Scientist: The target is a transcriptional regulator from Halobacteria, possibly just one domain of it.

Target sequence: MDDELGDIRYIINSKYREYVILDLSEGISYPTKIKDNHDARLPNISRALTELQERDVVEVVADEHPGKLYALTDYGETLVERMYEEELF

Our starting design is an 82-residue minibinder: SEEEERRRAEEIEEEMLRVIQRLLKANRRPGRSEETKEEYRAAYNYIFGIVMKLDGGEIDAEEARRAFEAKRDIYDALMALR

Predicted starting complex, target first:
């Protein structure tokens, strides 16, 4: 219960984690695509993906060198649904 | 033109990502044998390999389309499984 609010605050505390979540809420993606969509630097997007993966919000669904394909987990979809319902985007 | 190439690359990439997502969803259904799961994974990993080559500039949109279409029958068969 408390973990959802904590993870939502974690997401909104970083514009890079927000960029990742915004893009993955639209479908699967990969770091270069996310950085290009938001005019960001790849290391910042990659770090945000790793941080969200550690919290089970996102997951790697395909891994073809040199890149990884990411999706929201079921938990991540639950968080995003709650964020939309509460207008936190 | 370079803008037309970029547009065609974006178009095929979006299509490839949609097919990957459908294959991923189909693979996650309960009751899939490990053998079937391997077939789904092989298919969407193949497509993602094309996405990465396209993004990295190793191939252009036409080359990506050809590689993607080369296994269309496999994607269609996997999508038709219940």
């Amino acid at each position: 219960m408390d973990d959802e609010l904590g993870d939502i605050r974690y997401i909104i505390n970083s514009k890079y984690r927000e960029y990742v979540i915004l893009d993955l809420s639209e479908g699967i993606s990969y770091p270069t695509k996310i950085k290009d969509n938001h005019d960001a630097r790849l290391p910042n997007i990659s770090r945000a993906l790793t941080e969200l993966q550690e919290r089970d919000v996102v997951e790697v669904v395909a891994d073809e060198h040199p890149g990884k394909l990411y999706a929201l987990t079921d938990y991540g979809e639950t968080l995003v649904e709650r964020m939309y319902e509460e207008e936190l985007f | 033109s370079e803008e037309e190439e970029r547009r065609r690359a974006e178009e095929i990439e979006e299509e490839m990502l949609r097919v990957i997502q459908r294959l991923l969803k189909a693979n996650r259904r309960p009751g899939r044998s490990e053998e079937t799961k391997e077939e789904y994974r092989a298919a969407y990993n193949y497509i993602f390999g094309i996405v990465m080559k396209l993004d990295g500039g190793e191939i252009d949109a036409e080359e990506a389309r050809r590689a993607f279409e080369a296994k269309r029958d496999i994607y269609d068969a996997l999508m038709a499984l219940r």

Where does it sit?

Colleague: Its first two helices lie across the target's Ile28 and Tyr30 loop and the strands spanning Glu59 to Leu72, with helical Lys33, Asp74 and Glu77 at the edges. Every structure and outcome here is computed by comparing modelled interfaces, and none is measured. Mutations are always in the binder, and each variant is compared with the current lead, initially the starting design.

Scientist: Is it correct that Ile12→Leu + Ala77→Glu is predicted to outperform the starting design?

Colleague: No, they're on par, so neither mutation is kept. Neither position steadily contacts the target, before or after.

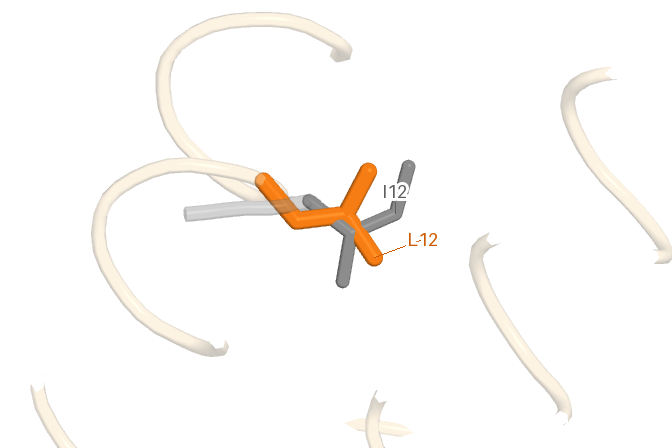
Ile12→Leu, with no target residue close enough to draw; close-ups show old side chains in gray, new ones in orange and target residues in blue. Throughout, dashed lines are the polar contacts of just the one model drawn; the discussion ignores those that don't recur across predictions.

Scientist: Tighter or looser predicted binding after Ile20→Tyr + Leu24→Val + Phe48→Tyr?

Colleague: Far looser, with no reliable placement on the target. Ile20 and Leu24 normally cover the target's Ile28, Val61 and Leu69, while Phe48 nestles among its Tyr30, Ala62, Glu64, Gly67, Lys68 and Leu69. The tyrosines may crowd this patch, and valine may fall short.

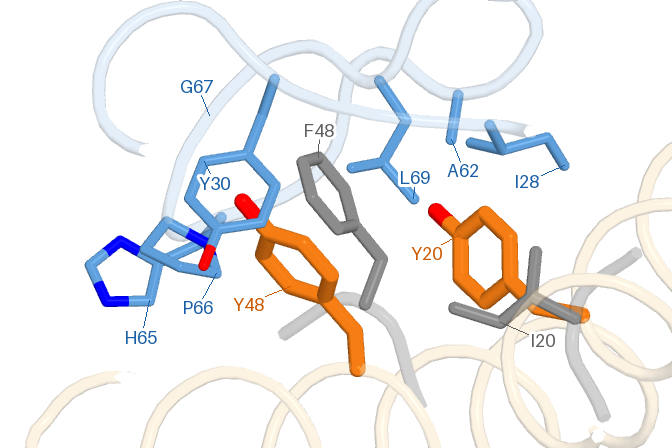
Phe48→Tyr and Ile20→Tyr near target Ile28, Tyr30, Ala62 and Leu69.

Scientist: Is modelled binding gained or reduced with Asn45→Gln + Met52→Ile?

Colleague: Reduced. Gln45 only grazes the target's Glu64, where asparagine packed. Ile52 keeps target Gly67 but loses Tyr30, perhaps because its branched side chain lacks methionine's reach.

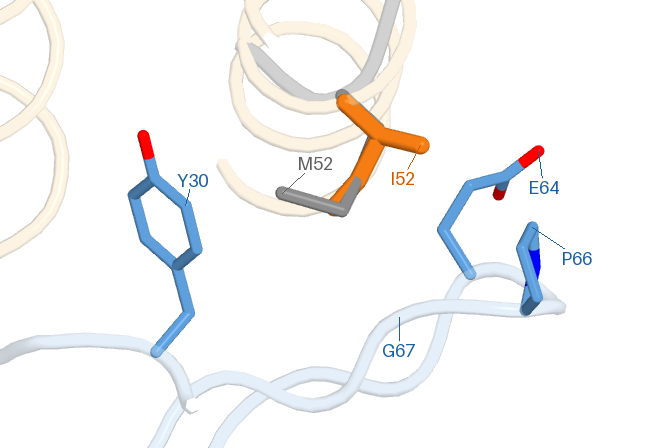
Met52→Ile near target Tyr30, Glu64, Pro66 and Gly67.

Scientist: Does Lys53→Arg + Asp55→Lys help or hurt in the predictions?

Colleague: It helps, and becomes the current lead. Position 53 makes no steady contact, and Lys55 only brushes target Tyr30, but Asp55 sat near the target's Asp36, so relief of charge repulsion is plausible. The binder's Gln21 and Arg28 also gain backbone hydrogen bonds to target Ile28 and Leu72 respectively, and Arg28 pairs with target Glu77.

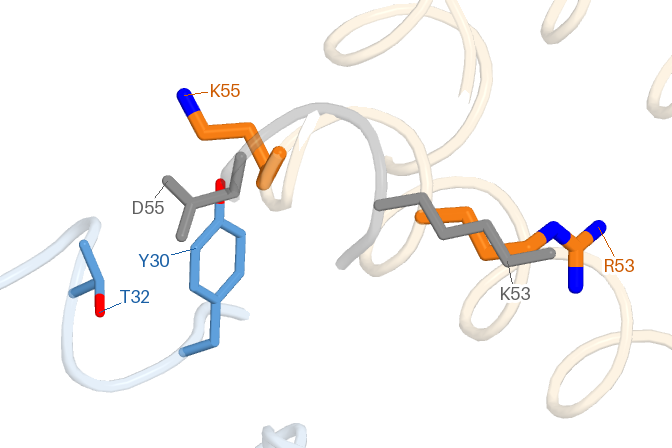
Asp55→Lys and Lys53→Arg with target Tyr30 and Thr32.

Scientist: Would Asn27→Ser + Arg32→Leu be expected to help or hurt the interaction?

Colleague: Neither, really, and the lead stays. Both positions lack steady target contacts. Binder Arg28 loses its links to target Leu72 and Glu77, apparently at little cost.

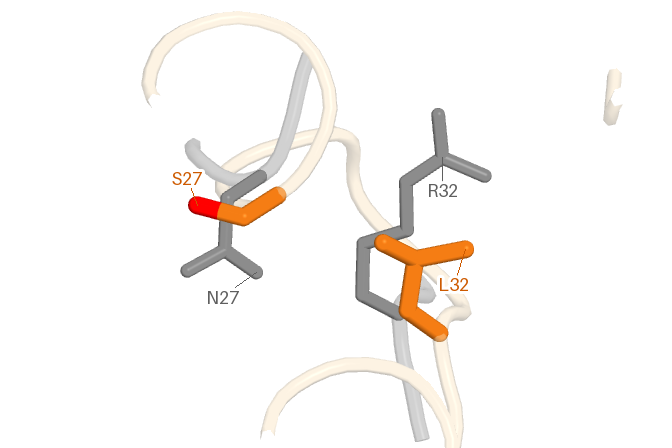
Asn27→Ser and Arg32→Leu, with no target residue close enough to draw.

Scientist: Is Glu13→Lys + Arg28→Lys predicted to outperform the current lead?

Colleague: No, it underperforms badly. Position 13 loses its hydrogen bond to target Tyr30. Lys28 keeps the positive charge, yet loses the salt bridges to target Glu59 and Glu77 and the bond to Leu72. Arginine's broad guanidinium group probably spans those partners better.

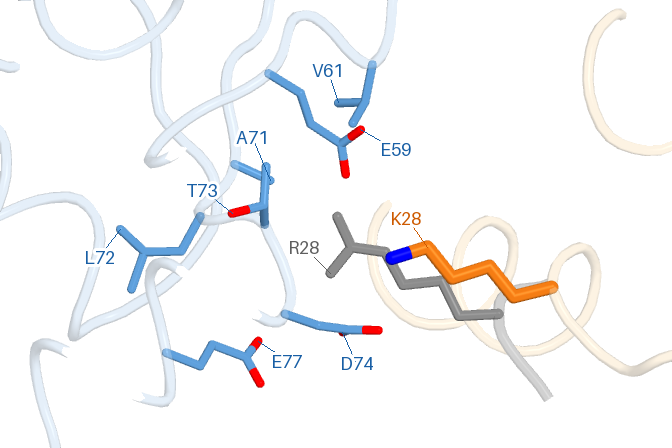
Arg28→Lys near target Glu59, Leu72, Asp74 and Glu77.

Scientist: Tighter or looser in the model after Glu14→Leu + Leu17→Ile + Phe48→Met?

Colleague: Much looser, and the binder finds no dependable pose. In the lead, Glu14 pairs with target Lys33 and Leu17 rests against it. That charge pair is now impossible, and flexible methionine may be a poor substitute for Phe48's flat ring.

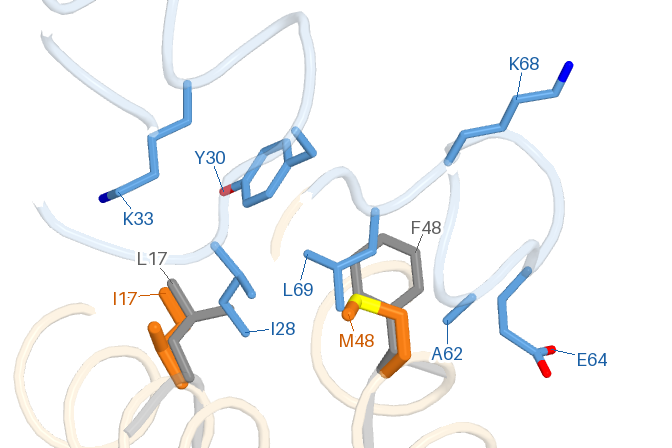
Phe48→Met and Leu17→Ile, overlaid on the earlier design's pose, near target Tyr30, Lys33 and Leu69.

Scientist: Is predicted binding gained or reduced with Leu17→Met + Leu24→Asn + Val51→Met?

Colleague: Greatly reduced, with the docking uncertain. Leu17 lay against target Lys33, and Val51 skimmed Tyr30. Replacing Leu24 with polar asparagine beside the target's hydrophobic Val61 is a plausible cause, though the methionines could contribute.

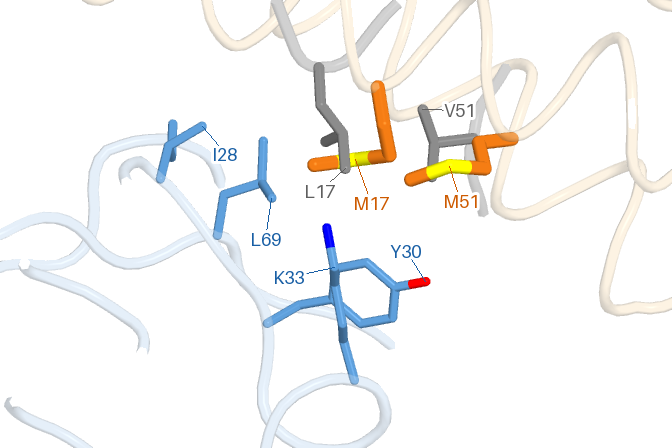
Leu17→Met and Val51→Met near target Ile28, Tyr30, Lys33 and Leu69.

Scientist: Does Asn45→Tyr + Phe48→Lys + Gly49→Arg help or hurt modelled binding?

Colleague: It hurts severely, leaving no trustworthy pose. Lysine puts a charge where Phe48's ring packed. Asn45 and Gly49 lightly touched target Glu64, and there may be no room for bulky replacements.

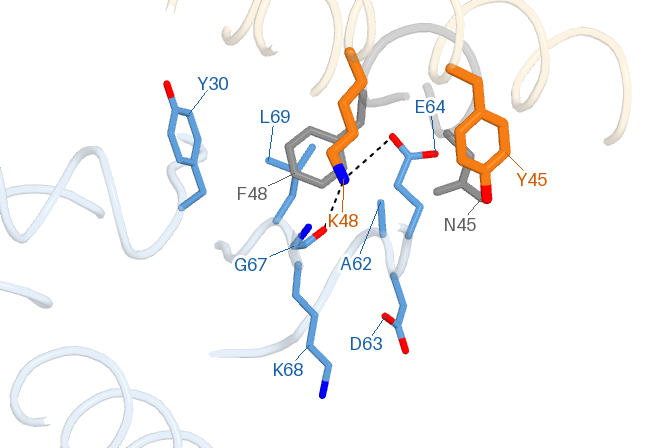
Phe48→Lys and Asn45→Tyr near target Tyr30, Ala62, Glu64 and Leu69.

Scientist: Would Ile12→Leu + Glu13→Met + Leu81→Ile help or hurt the predicted interaction?

Colleague: Hurt, by a lot. Positions 12 and 81 have no steady target contact, so suspicion falls on Met13, which lacks glutamate's hydrogen bond to target Tyr30. Binder Phe48 loses contact with that tyrosine too.

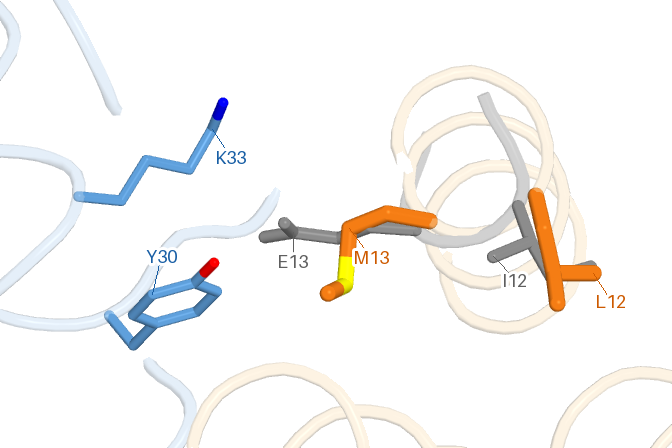
Glu13→Met and Ile12→Leu with target Tyr30 and Lys33.

Scientist: Is it correct that Tyr44→Arg + Asn45→Ser + Arg65→Lys beats the current lead in the predictions?

Colleague: Correct, and it takes over as lead. Tyr44 leaned on target Ala62, whereas Arg44 hydrogen-bonds to the backbone of target Val61. Ser45 settles against target Glu64, and position 65 makes no steady contact. The strand edge may suit polar partners, though no mutation is isolated.

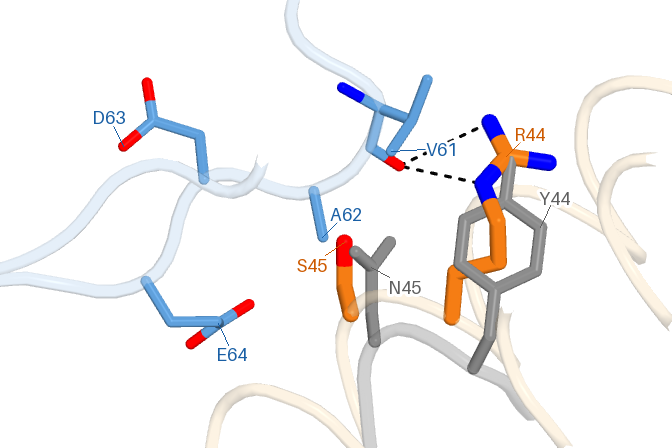
Asn45→Ser and Tyr44→Arg beside target Val61, Ala62, Asp63 and Glu64.

Scientist: Tighter or looser predicted binding after Gln21→Leu + Leu24→Tyr + Arg44→Tyr?

Colleague: Looser. Leu21 and Tyr44 still touch target Ile28 and Val61 respectively, but both backbone hydrogen bonds disappear. Tyr24 adds a hydrogen bond to target Glu59, which seemingly cannot compensate.

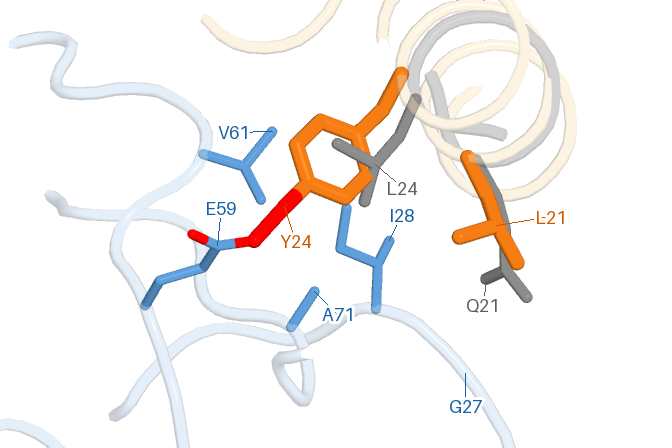
Leu24→Tyr and Gln21→Leu near target Ile28, Glu59 and Val61.

Scientist: Is binding predicted to be gained or reduced with Glu13→Gln + Ile20→Thr + Lys55→Val?

Colleague: Neither; it's about unchanged, so these aren't kept. Gln13 preserves the hydrogen bond to target Tyr30, suggesting that the bond matters more than the charge. Thr20 keeps target Ile28 but loses Leu69. Val55, like lysine, skims Tyr30 and has no negative charge.

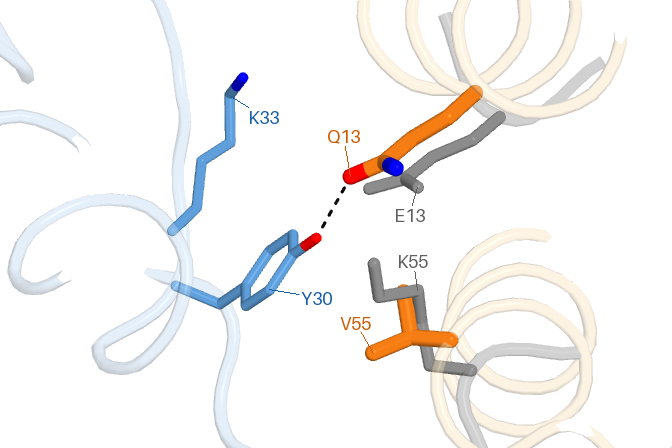
Glu13→Gln and Lys55→Val with target Tyr30 and Lys33.

Scientist: Does Gln21→Ala + Phe48→Glu + Lys55→Leu help or hurt in the model?

Colleague: It hurts greatly, and no convincing pose emerges. Alanine cannot make Gln21's bond to target Ile28, and Glu48 would swap the central ring for an acid near target Glu64. Position 55, with its slight contact, is a less likely cause.

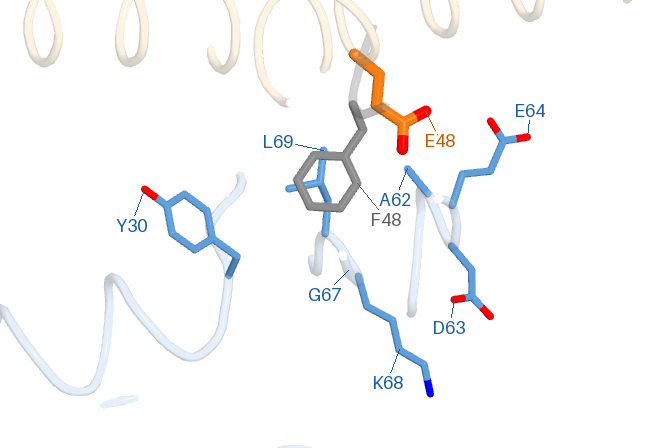
Phe48→Glu near target Tyr30, Ala62, Glu64 and Leu69.

Scientist: Would Gln21→Tyr + Met52→His be expected to help or hurt?

Colleague: Hurt, considerably. Tyr21 touches target Ile28 but loses the backbone bond. His52 gives up target Pro66 while gaining Gly67 and a bond to Glu64's backbone. New salt bridges form elsewhere too, so the contacts don't explain so large a drop.

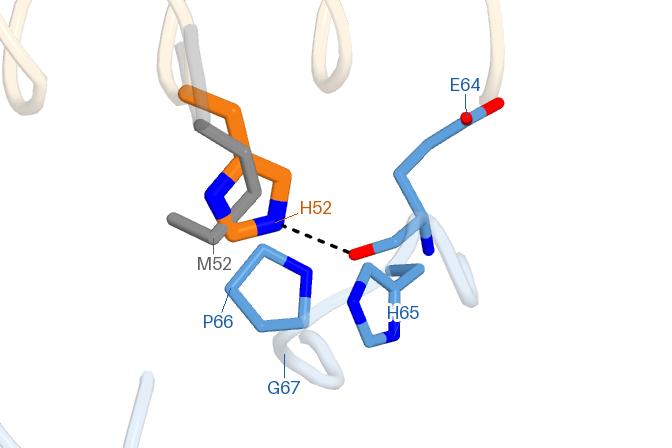
Met52→His near target Glu64, His65, Pro66 and Gly67.

Scientist: Is Arg44→Gln + Ser45→Asn predicted to outperform the current lead?

Colleague: Yes, and it becomes the lead. Gln44 keeps the bond to target Val61's backbone. The restored Asn45 packs against target Ala62 and Glu64 and bonds to Asp63's backbone, so the two amides appear to suit this stretch. Binder Glu13 and Arg28 also regain salt bridges to target Lys33 and Glu77 respectively.

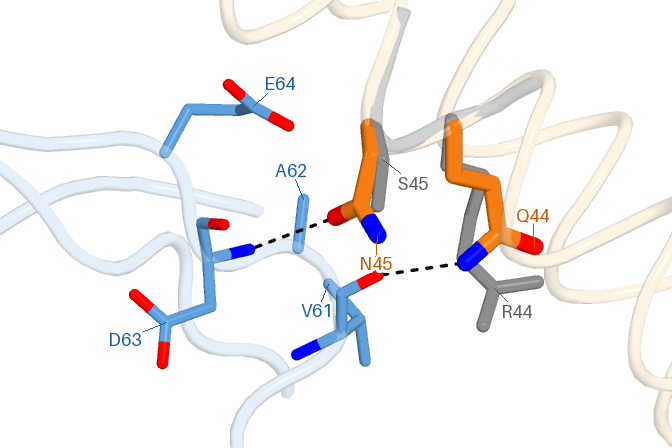
Ser45→Asn and Arg44→Gln beside target Val61, Ala62, Asp63 and Glu64.

Scientist: Tighter or looser modelled binding after Glu13→Ala + Arg28→Asn?

Colleague: Far looser. Ala13 loses target Tyr30 and Lys33. Short, neutral Asn28 only grazes target Asp74, whereas arginine paired with Glu59, Asp74 and Glu77 and bonded to Leu72's backbone.

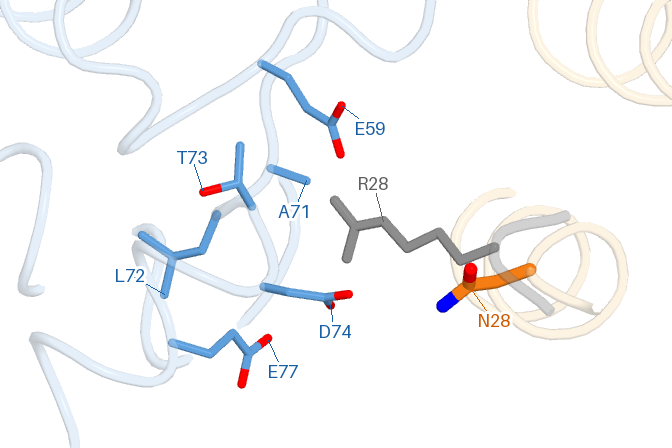
Arg28→Asn near target Glu59, Leu72, Asp74 and Glu77.

Scientist: Which design comes out best overall?

Colleague: The one carrying Tyr44→Gln + Lys53→Arg + Asp55→Lys + Arg65→Lys relative to the start. It is predicted to bind far better, with a confidently modelled interface.

Final sequence: SEEEERRRAEEIEEEMLRVIQRLLKANRRPGRSEETKEEYRAAQNYIFGIVMRLKGGEIDAEEAKRAFEAKRDIYDALMALR

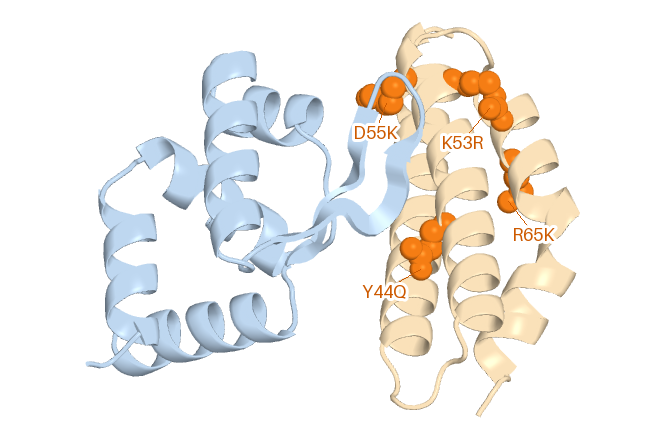
The final complex, with the target pale blue, the binder pale orange and side chains that differ from the start as orange spheres.

Scientist: So what does this target want from a binder?

Colleague: The predictions favor a hydrophobic centre ringed by well-placed polar groups, although mutations came in combinations, so individual roles are inferred. At the centre, Phe48 sits between the target's Tyr30 and strands, and every variant replacing it loses a reliable pose. Leu17, Ile20 and Leu24 cover target Ile28, Leu69 and Val61, and flexible Met52 reaches Tyr30 and Pro66.

Around them, the predictions favor glutamate or glutamine at binder position 13 to hydrogen-bond with target Tyr30, and arginine at 28 for the target's acidic cluster. The amides Gln21, Gln44 and Asn45 engage the target's backbone. They disfavor charge at 48, polar or differently sized replacements at 24, trading backbone hydrogen bonds for bulk, and probably an acid at 55, near the target's Asp36.